The target is the NodB homology domain-containing protein from unclassified Candidatus Omnitrophota, and the binder is a nanobody.

Target sequence: MLLKKILQFCLGNRLIYRMNCNEKVVALTFDDGPNAQYTEKILDVLNVNEVKATFFLVGDQVEKNKVIAQRIVGQGHCIGSHTVDHRGFGLLSLSEKQIQIEKGIKVLKDSLGVSTRLFRPPQGCLSIGHILYCLKKGITTAMWSLDSMDYKLKDSNWIISRIKDQTIKNGDIILFHDDNKATLDALAVIIPYLQDKGFGFRTIEEMM

Starting nanobody, numbered sequentially along the chain: EVQLVESGGGLVQAGGSLRLSCVASGIISSRNVMAWYRQPPGNERDWVATISSRTTNYADSVKGRFTVSRDNAKNTLYLQMNSLEPEDTATYYCWDVDNDIWGQGTLVTVSS

Folding the sequences together gives this model.
Amino acid sequence: MLLKKILQFCLGNRLIYRMNCNEKVVALTFDDGPNAQYTEKILDVLNVNEVKATFFLVGDQVEKNKVIAQRIVGQGHCIGSHTVDHRGFGLLSLSEKQIQIEKGIKVLKDSLGVSTRLFRPPQGCLSIGHILYCLKKGITTAMWSLDSMDYKLKDSNWIISRIKDQTIKNGDIILFHDDNKATLDALAVIIPYLQDKGFGFRTIEEMM
Amino acid sequence: EVQLVESGGGLVQAGGSLRLSCVASGIISSRNVMAWYRQPPGNERDWVATISSRTTNYADSVKGRFTVSRDNAKNTLYLQMNSLEPEDTATYYCWDVDNDIWGQGTLVTVSS
């Protein structure tokens, strides 16, 4: 049995890779924003298709792009913390990791008035220390079940094909980044595609 | 097997209009998501427009100038292109997203 599966079973809703639900829904998630060039355009695509998503925001980017971050919240999307500065999370000491988590959440509270309980580590770097800290604080570590690979696949049709080639399941959490044109273009195709397959879209908080 | 054939490309002066057609040779569900892409000379394919059963979506560069539509009775997808600019010069492809089938493309050249 994989250690990952044992940890998921034991941690329940505190370490999630996929939402446990019977409804035909997925969660679109975006890391690294707000991005001055692409986040608002992605919000427009989400609005046209009448879907909500979850954004894991970097604290420094929120401070630089506060109006965009306020628009994310004001349009009814869920937010989570993606640390303060997105430095190599795996290279941080436990105390540095805790500071990054705490300050990231504090920036969202101070700037946006949102007390999030969602955290996604940069680069997907899990550690026992950060997981135990998040448990103590009632913070959910939110990973993903589907990786779009949009950071590597710089052509929208390859991103779309990547998603289609994976079997989509109820409660899948799909990883994107809101910092590039290929993702923007891919969403304008993949969202209608999933809707026509009968999938709804929920924020992570809605599915918890 | 379904094949997609684009037509309606050609040479047009800036400010002009063209209507592209994409005809399917077999039965395609009216619920299939269809898209237009274009490939400018020497560049990668760029997304242009998407049509589903629910919505249409357009790239920023073509909003207000291009309109995607379909005639389900004729198994035909259309792209109405107005106010054409030299930057619209490309080979235009239709894509049946559901079946992952591309047409062979039709060349549009916009001269100044």

Every structure and every binding outcome described here is computed from modeled complexes of the two proteins; none has been measured.

The first candidate carries three edits to the starting design: R to N at position 31 in CDR1, and T to L at position 50 and S to Q at position 52 in CDR2. It ranks far lower than the parent, which stays in place. In the parent, the T50 side chain hydrogen-bonds to the backbone of the target's A188, while R31 and S52 make only light contact with the target. Leucine's side chain cannot form that hydrogen bond, which may contribute. The model does not place this candidate reliably, though, so its new contacts cannot be read.

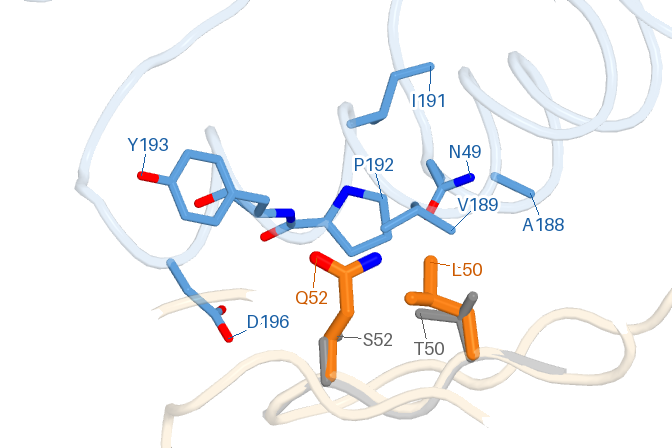
T50L and S52Q near target residues A188, P192 and D196, with the old side chains in gray, the new ones in orange and the target in blue. Each close-up shows one of several predicted models, with close polar atoms joined by dashes; a bond that most other predictions lack is treated as absent in the text.

The next candidate combines S to N at position 53 and N to L at position 57, both in CDR2, with D to E at position 98 in CDR3. It ranks higher than the parent and becomes the new parent. N57 had hydrogen-bonded to target N49 and rested on A188; L57 gives up the bond and settles against V48 and A188. E98 keeps the salt bridge to target K197 but sits near the negative D196, and N53 loses S53's hydrogen bonds to D196. A plausible reason for the gain is that a nonpolar side chain suits V48 and A188, though the three edits are not separated.

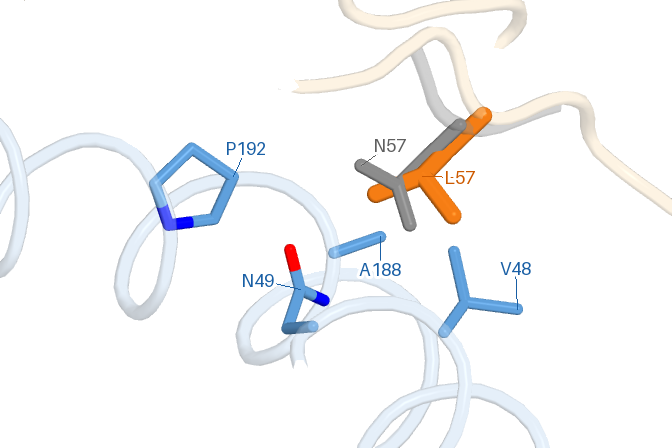
N57L beside target residues V48, N49, A188 and P192.

Another candidate takes R to K at position 31, R to K at position 54 in CDR2, and E to L at position 98. It is predicted to bind worse than the parent, which is kept. L98 trades the salt bridge with target K197 for nonpolar contact with Y193, D196 and K197. K54 touches target Q195 only lightly, where R54 lay firmly against it. That weaker contact may be part of the cost, but the edits arrive together and none can be singled out.

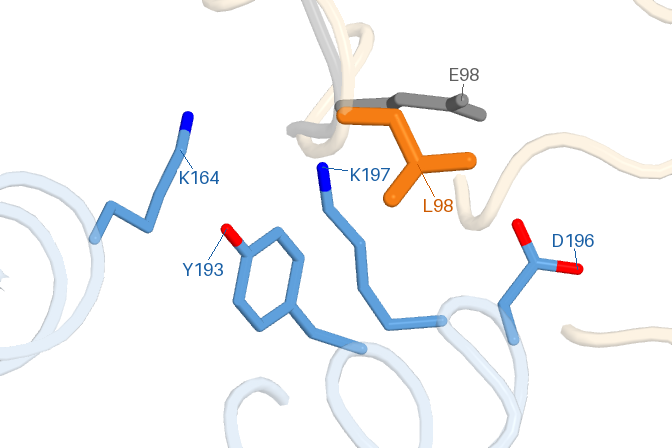
E98L among target residues K164, Y193, D196 and K197.

R to K at position 54 returns in the following candidate, joined by L to V at position 57 and E to L at position 98. Predicted binding is far weaker than the parent's, so the parent remains. V57 only grazes V45, V48, N49 and A188 on the target, whereas L57 sat snugly against V48 and A188. K54 loses lasting contact altogether, and L98 rests on Y193 and D196. Valine's shorter side chain probably fills the space at 57 less well, although the loss cannot be pinned on that edit alone.

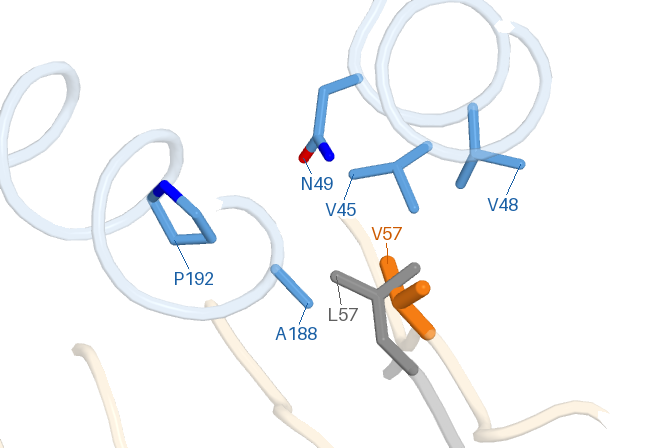
L57V facing target residues V45, V48, N49, A188 and P192.

Position 57 changes again in a candidate with N to S at position 32 in CDR1, T to I at position 55 in CDR2, and L to F at position 57. It ranks far lower, and the parent carries on. F57 still lies against the target, touching V45, V48 and A188, so lost contact at 57 does not explain the result. N32, however, had hydrogen-bonded to target D196, and the smaller S32 makes no lasting contact. That loss may matter; I55 adds only a light touch on P192.

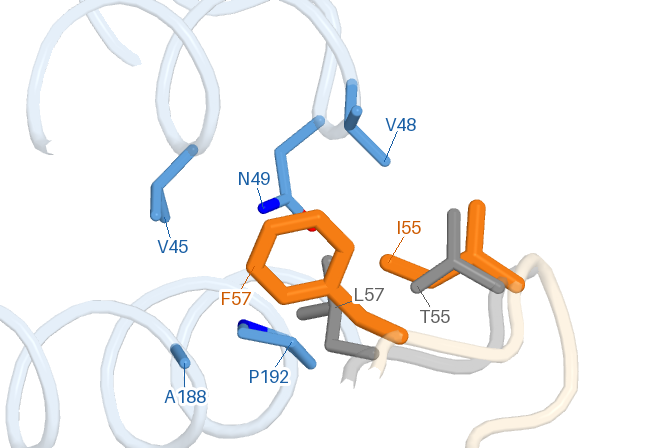
T55I and L57F near target residues V45, V48, N49, A188 and P192.

The candidate after that brings T to S at position 55, L to V at position 57, and W to F at position 95 in CDR3. It is predicted to bind far worse than the parent, which stands. S55 gains a hydrogen bond to target N49, but V57 again makes only glancing contacts. W95 had rested on N157 and I160; F95 holds onto neither. Phenylalanine is the smaller aromatic, which may leave that area poorly covered. How much each edit costs is unknown.

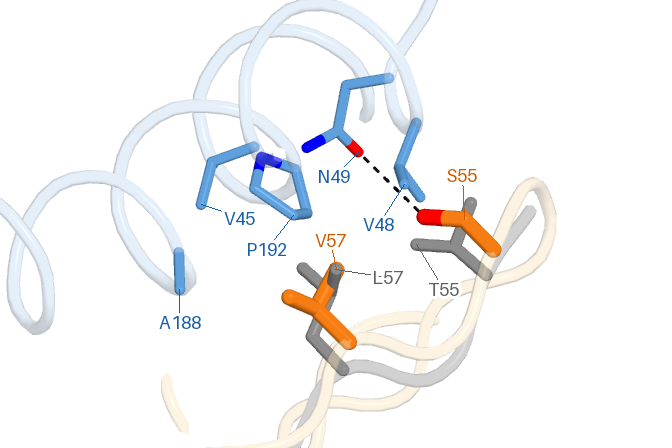
T55S and L57V beside target residues V45, V48, N49 and A188.

Two CDR2 edits make up the next candidate: T to G at position 55 and L to M at position 57. It ranks higher than the parent and replaces it. G55 has no lasting contact, and T55 had offered little beyond a light touch on target V48 and N49. M57 now lies against N49, A188 and P192, where L57 had covered V48 and A188. Methionine's long, flexible, nonpolar side chain may suit this patch, though the glycine could also contribute.

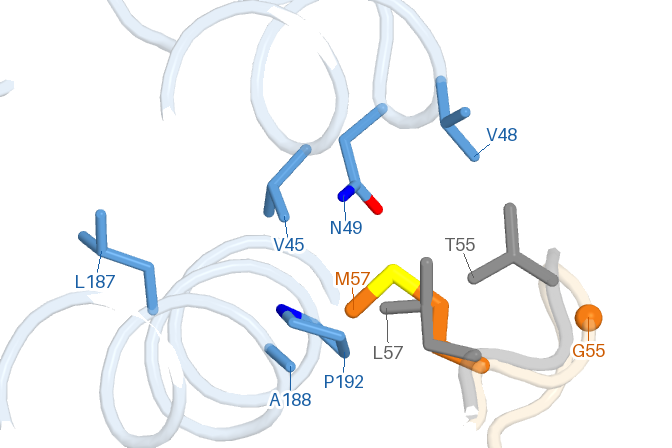
T55G and L57M near target residues V48, N49, A188 and P192.

From this parent, a candidate is built with R to K at position 31, V to T at position 33 in CDR1, and M to V at position 57. Its predicted binding is far weaker, and the parent holds its place. T33 picks up a hydrogen bond to target D196 and contact with Y193, while K31 touches D196 as lightly as R31 did. V57, by contrast, keeps only a faint contact with V48, and the salt bridge between the binder's D60 and target K41 disappears. The smaller side chain at 57 is a likely contributor.

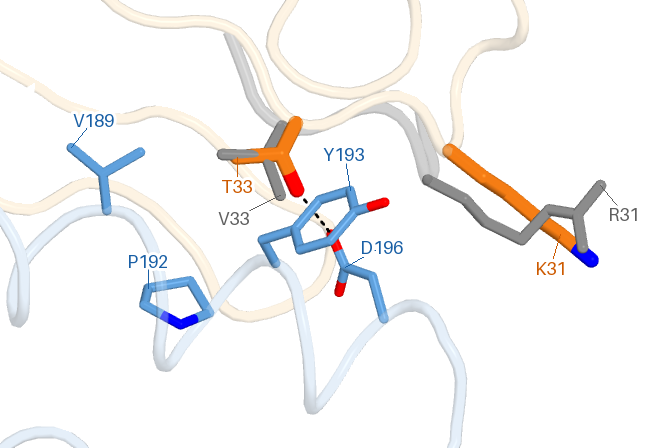
R31K and V33T close to target residues P192, Y193 and D196.

A closely related candidate keeps R31 and makes just two edits, V to T at position 33 and M to V at position 57. It too is expected to reduce affinity by a large margin, and the parent is retained. T33 again hydrogen-bonds to target D196, V57 has no lasting contact, and the D60 salt bridge to K41 is again missing. Because the result is similar with R or K at 31, that position does not look decisive here. The new polar contact at 33 does not make up for whatever is lost.

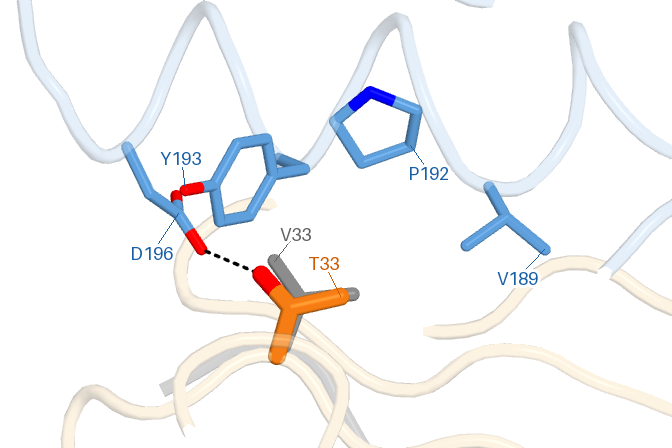
V33T near target residues V189, P192, Y193 and D196.

With M57 left alone, the next candidate has R to K at position 31, V to T at position 33, and R to K at position 54. It ranks lower than the parent, which is not replaced. T33 forms hydrogen bonds to D196 and to the backbone of P192 and Y193 on the target. K54 still rests on target Q195, as R54 did. The listed contacts therefore look favorable and do not explain the weaker prediction.

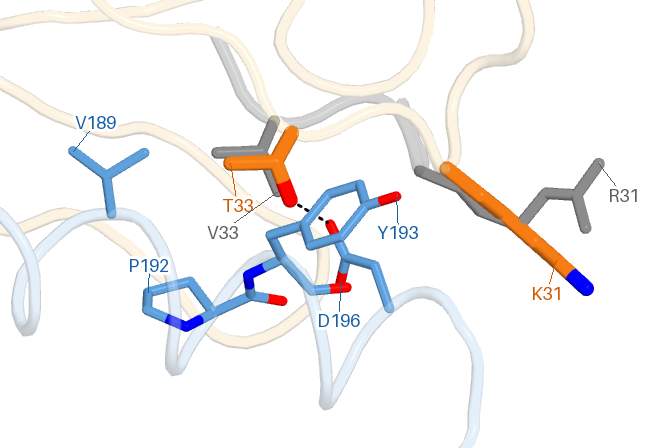
R31K and V33T beside target residues P192, Y193 and D196.

A different set follows: R to P at position 31, T to S at position 50, and D to E at position 100 in CDR3. Predicted binding is about the same as the parent's, so the edits are not carried forward. E100 reaches further than D100, forming a salt bridge with target K164 and a hydrogen bond to S161, but it also sits near the negative D165. S50 loses the hydrogen bond to the backbone of A188, and P31 rests on D196. Gains and losses may simply cancel.

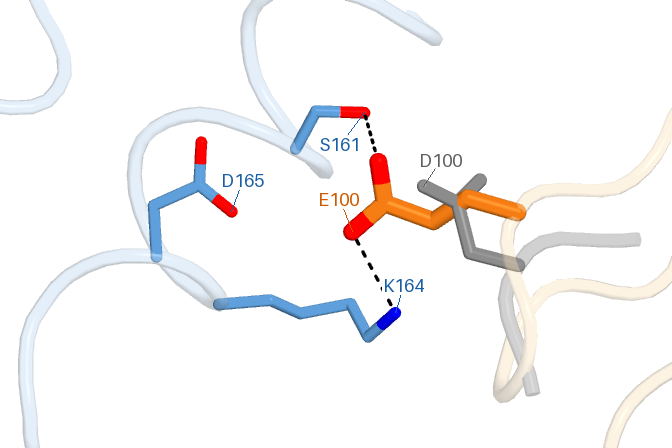
D100E near target residues S161, K164 and D165.

D to E at position 100 appears again, now with S to K at position 52 and N to S at position 99 in CDR3. This candidate is predicted to bind worse, leaving the parent unchanged. E100 makes the same salt bridge and hydrogen bond, and K52 adds hydrogen bonds to target N49 and Q195. R54, meanwhile, loses its contact with Q195. New polar contacts outnumber the visible losses, so the contacts do not account for the drop.

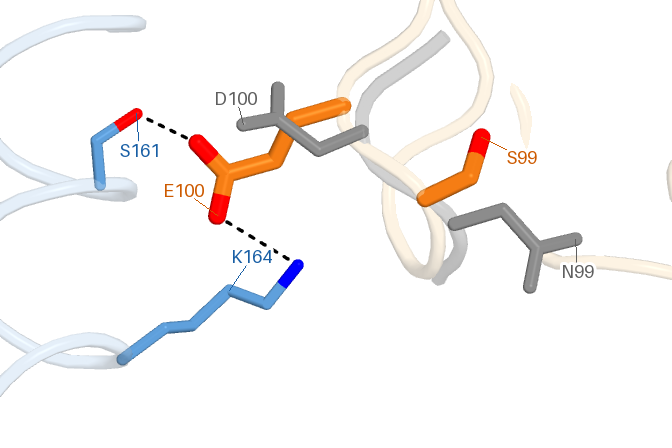
N99S and D100E facing target residues S161 and K164.

The candidate that comes next has R to K at position 31, N to S at position 53, and E to D at position 98. It ranks level with the parent, which is kept. E98 had a salt bridge to target K197 but also sat near the negative D196. The shorter D98 only skims K164, Y193 and K197. Losing an attraction and a repulsion together may explain the even result. Neither K31 nor S53 makes a firm contact.

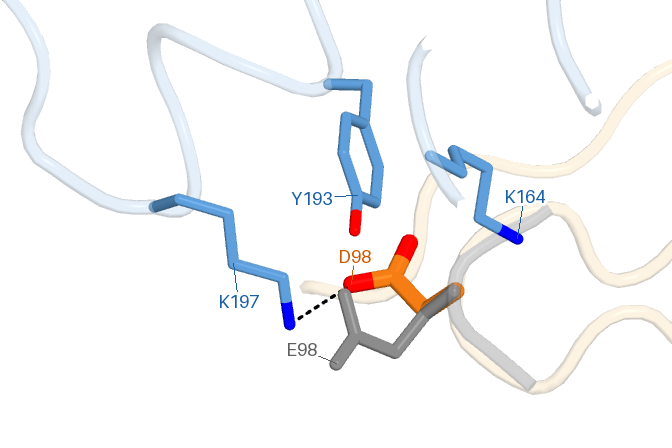
E98D among target residues K164, Y193 and K197.

Another candidate joins R to K at position 31 and V to T at position 33 with E to L at position 98. It is predicted to improve binding and becomes the new parent. T33 hydrogen-bonds to target D196 through both side chain and backbone while still resting on P192. L98 lies against Y193, D196 and K197, and the unedited R54 gains a salt bridge to E50. An earlier candidate with the same K31 and T33, but with K54 and E98, ranked below this same parent. Removing a negative charge near D196 may therefore help, though keeping R54 could matter as well.

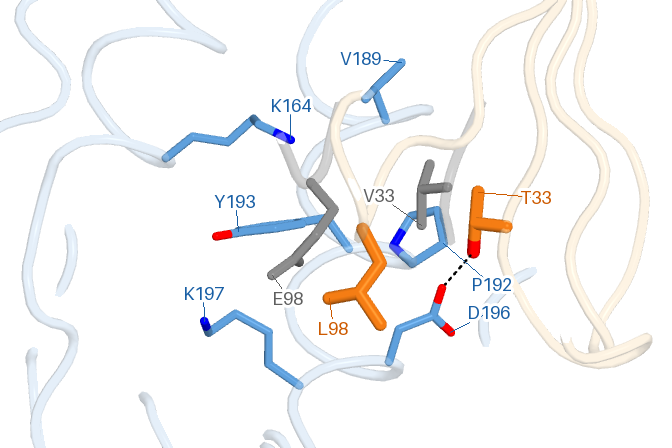
V33T and E98L beside target residues P192, Y193, D196 and K197.

Building on that, a candidate changes M to Q at position 57 and L to D at position 98. It ranks far lower, and the parent stays. Q57 gains hydrogen bonds to target N49 and the backbone of A188 but loses contact with P192. D98 regains a salt bridge to K197 and still touches Y193. Even so, swapping two nonpolar side chains for polar ones probably suits these surfaces poorly; which swap costs more is not resolved.

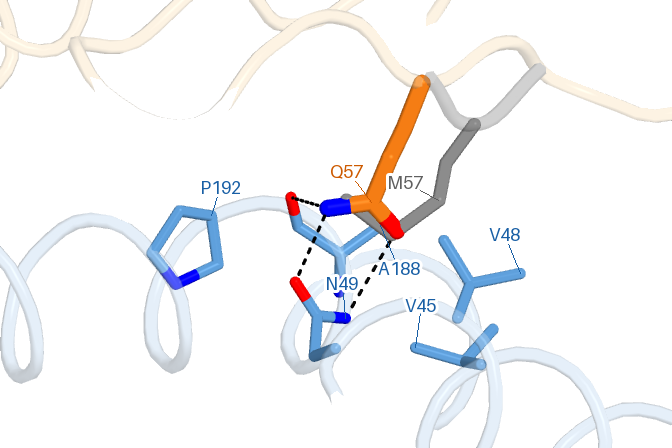
M57Q near target residues V48, N49, A188 and P192.

With all candidates compared, the overall best is the parent carrying K31, T33, N53, G55, M57 and L98. It ranks far higher than the starting design, and its interface is modeled with confidence.

Final design: EVQLVESGGGLVQAGGSLRLSCVASGIISSKNTMAWYRQPPGNERDWVATISNRGTMYADSVKGRFTVSRDNAKNTLYLQMNSLEPEDTATYYCWDVLNDIWGQGTLVTVSS

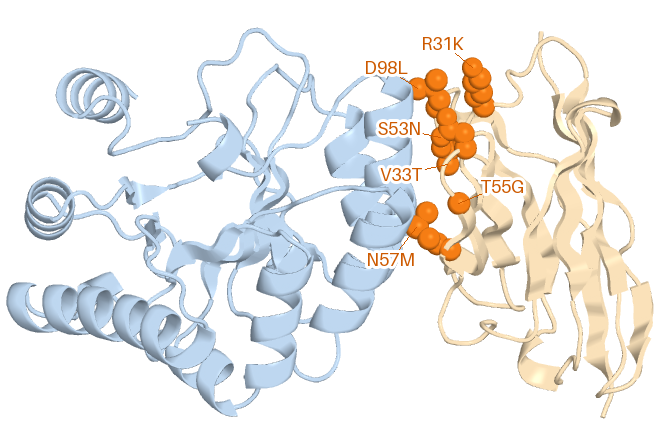
The whole final complex, with the target in pale blue, the binder in pale orange and the side chains that differ from the start as orange spheres.

For this target, the predictions favor a long, flexible, nonpolar side chain at position 57, set against V48, N49, A188 and P192. Methionine does best there, and leucine also appears in an improved design. Every candidate with valine at 57 ranks far lower, as do those with phenylalanine or glutamine, always alongside other edits.

At position 98, near Y193, D196 and K197, leucine is favored in the final setting, but it also appears in weaker candidates, so its value depends on its surroundings. At position 33, threonine can hydrogen-bond to D196, yet those bonds alone do not secure a better prediction. Arginine at 54 is the safer choice, since every candidate with lysine there ranks lower, though never as a single edit. Tryptophan at 95 and asparagine at 32 are also worth keeping, on the thinner evidence of one poor combination each.

At position 50, a small side chain that can hydrogen-bond to the backbone of A188 looks preferable to leucine. Position 31 seems tolerant of lysine. Above all, the predictions caution against trading nonpolar coverage for extra hydrogen bonds or salt bridges: several candidates gain such contacts and still rank lower.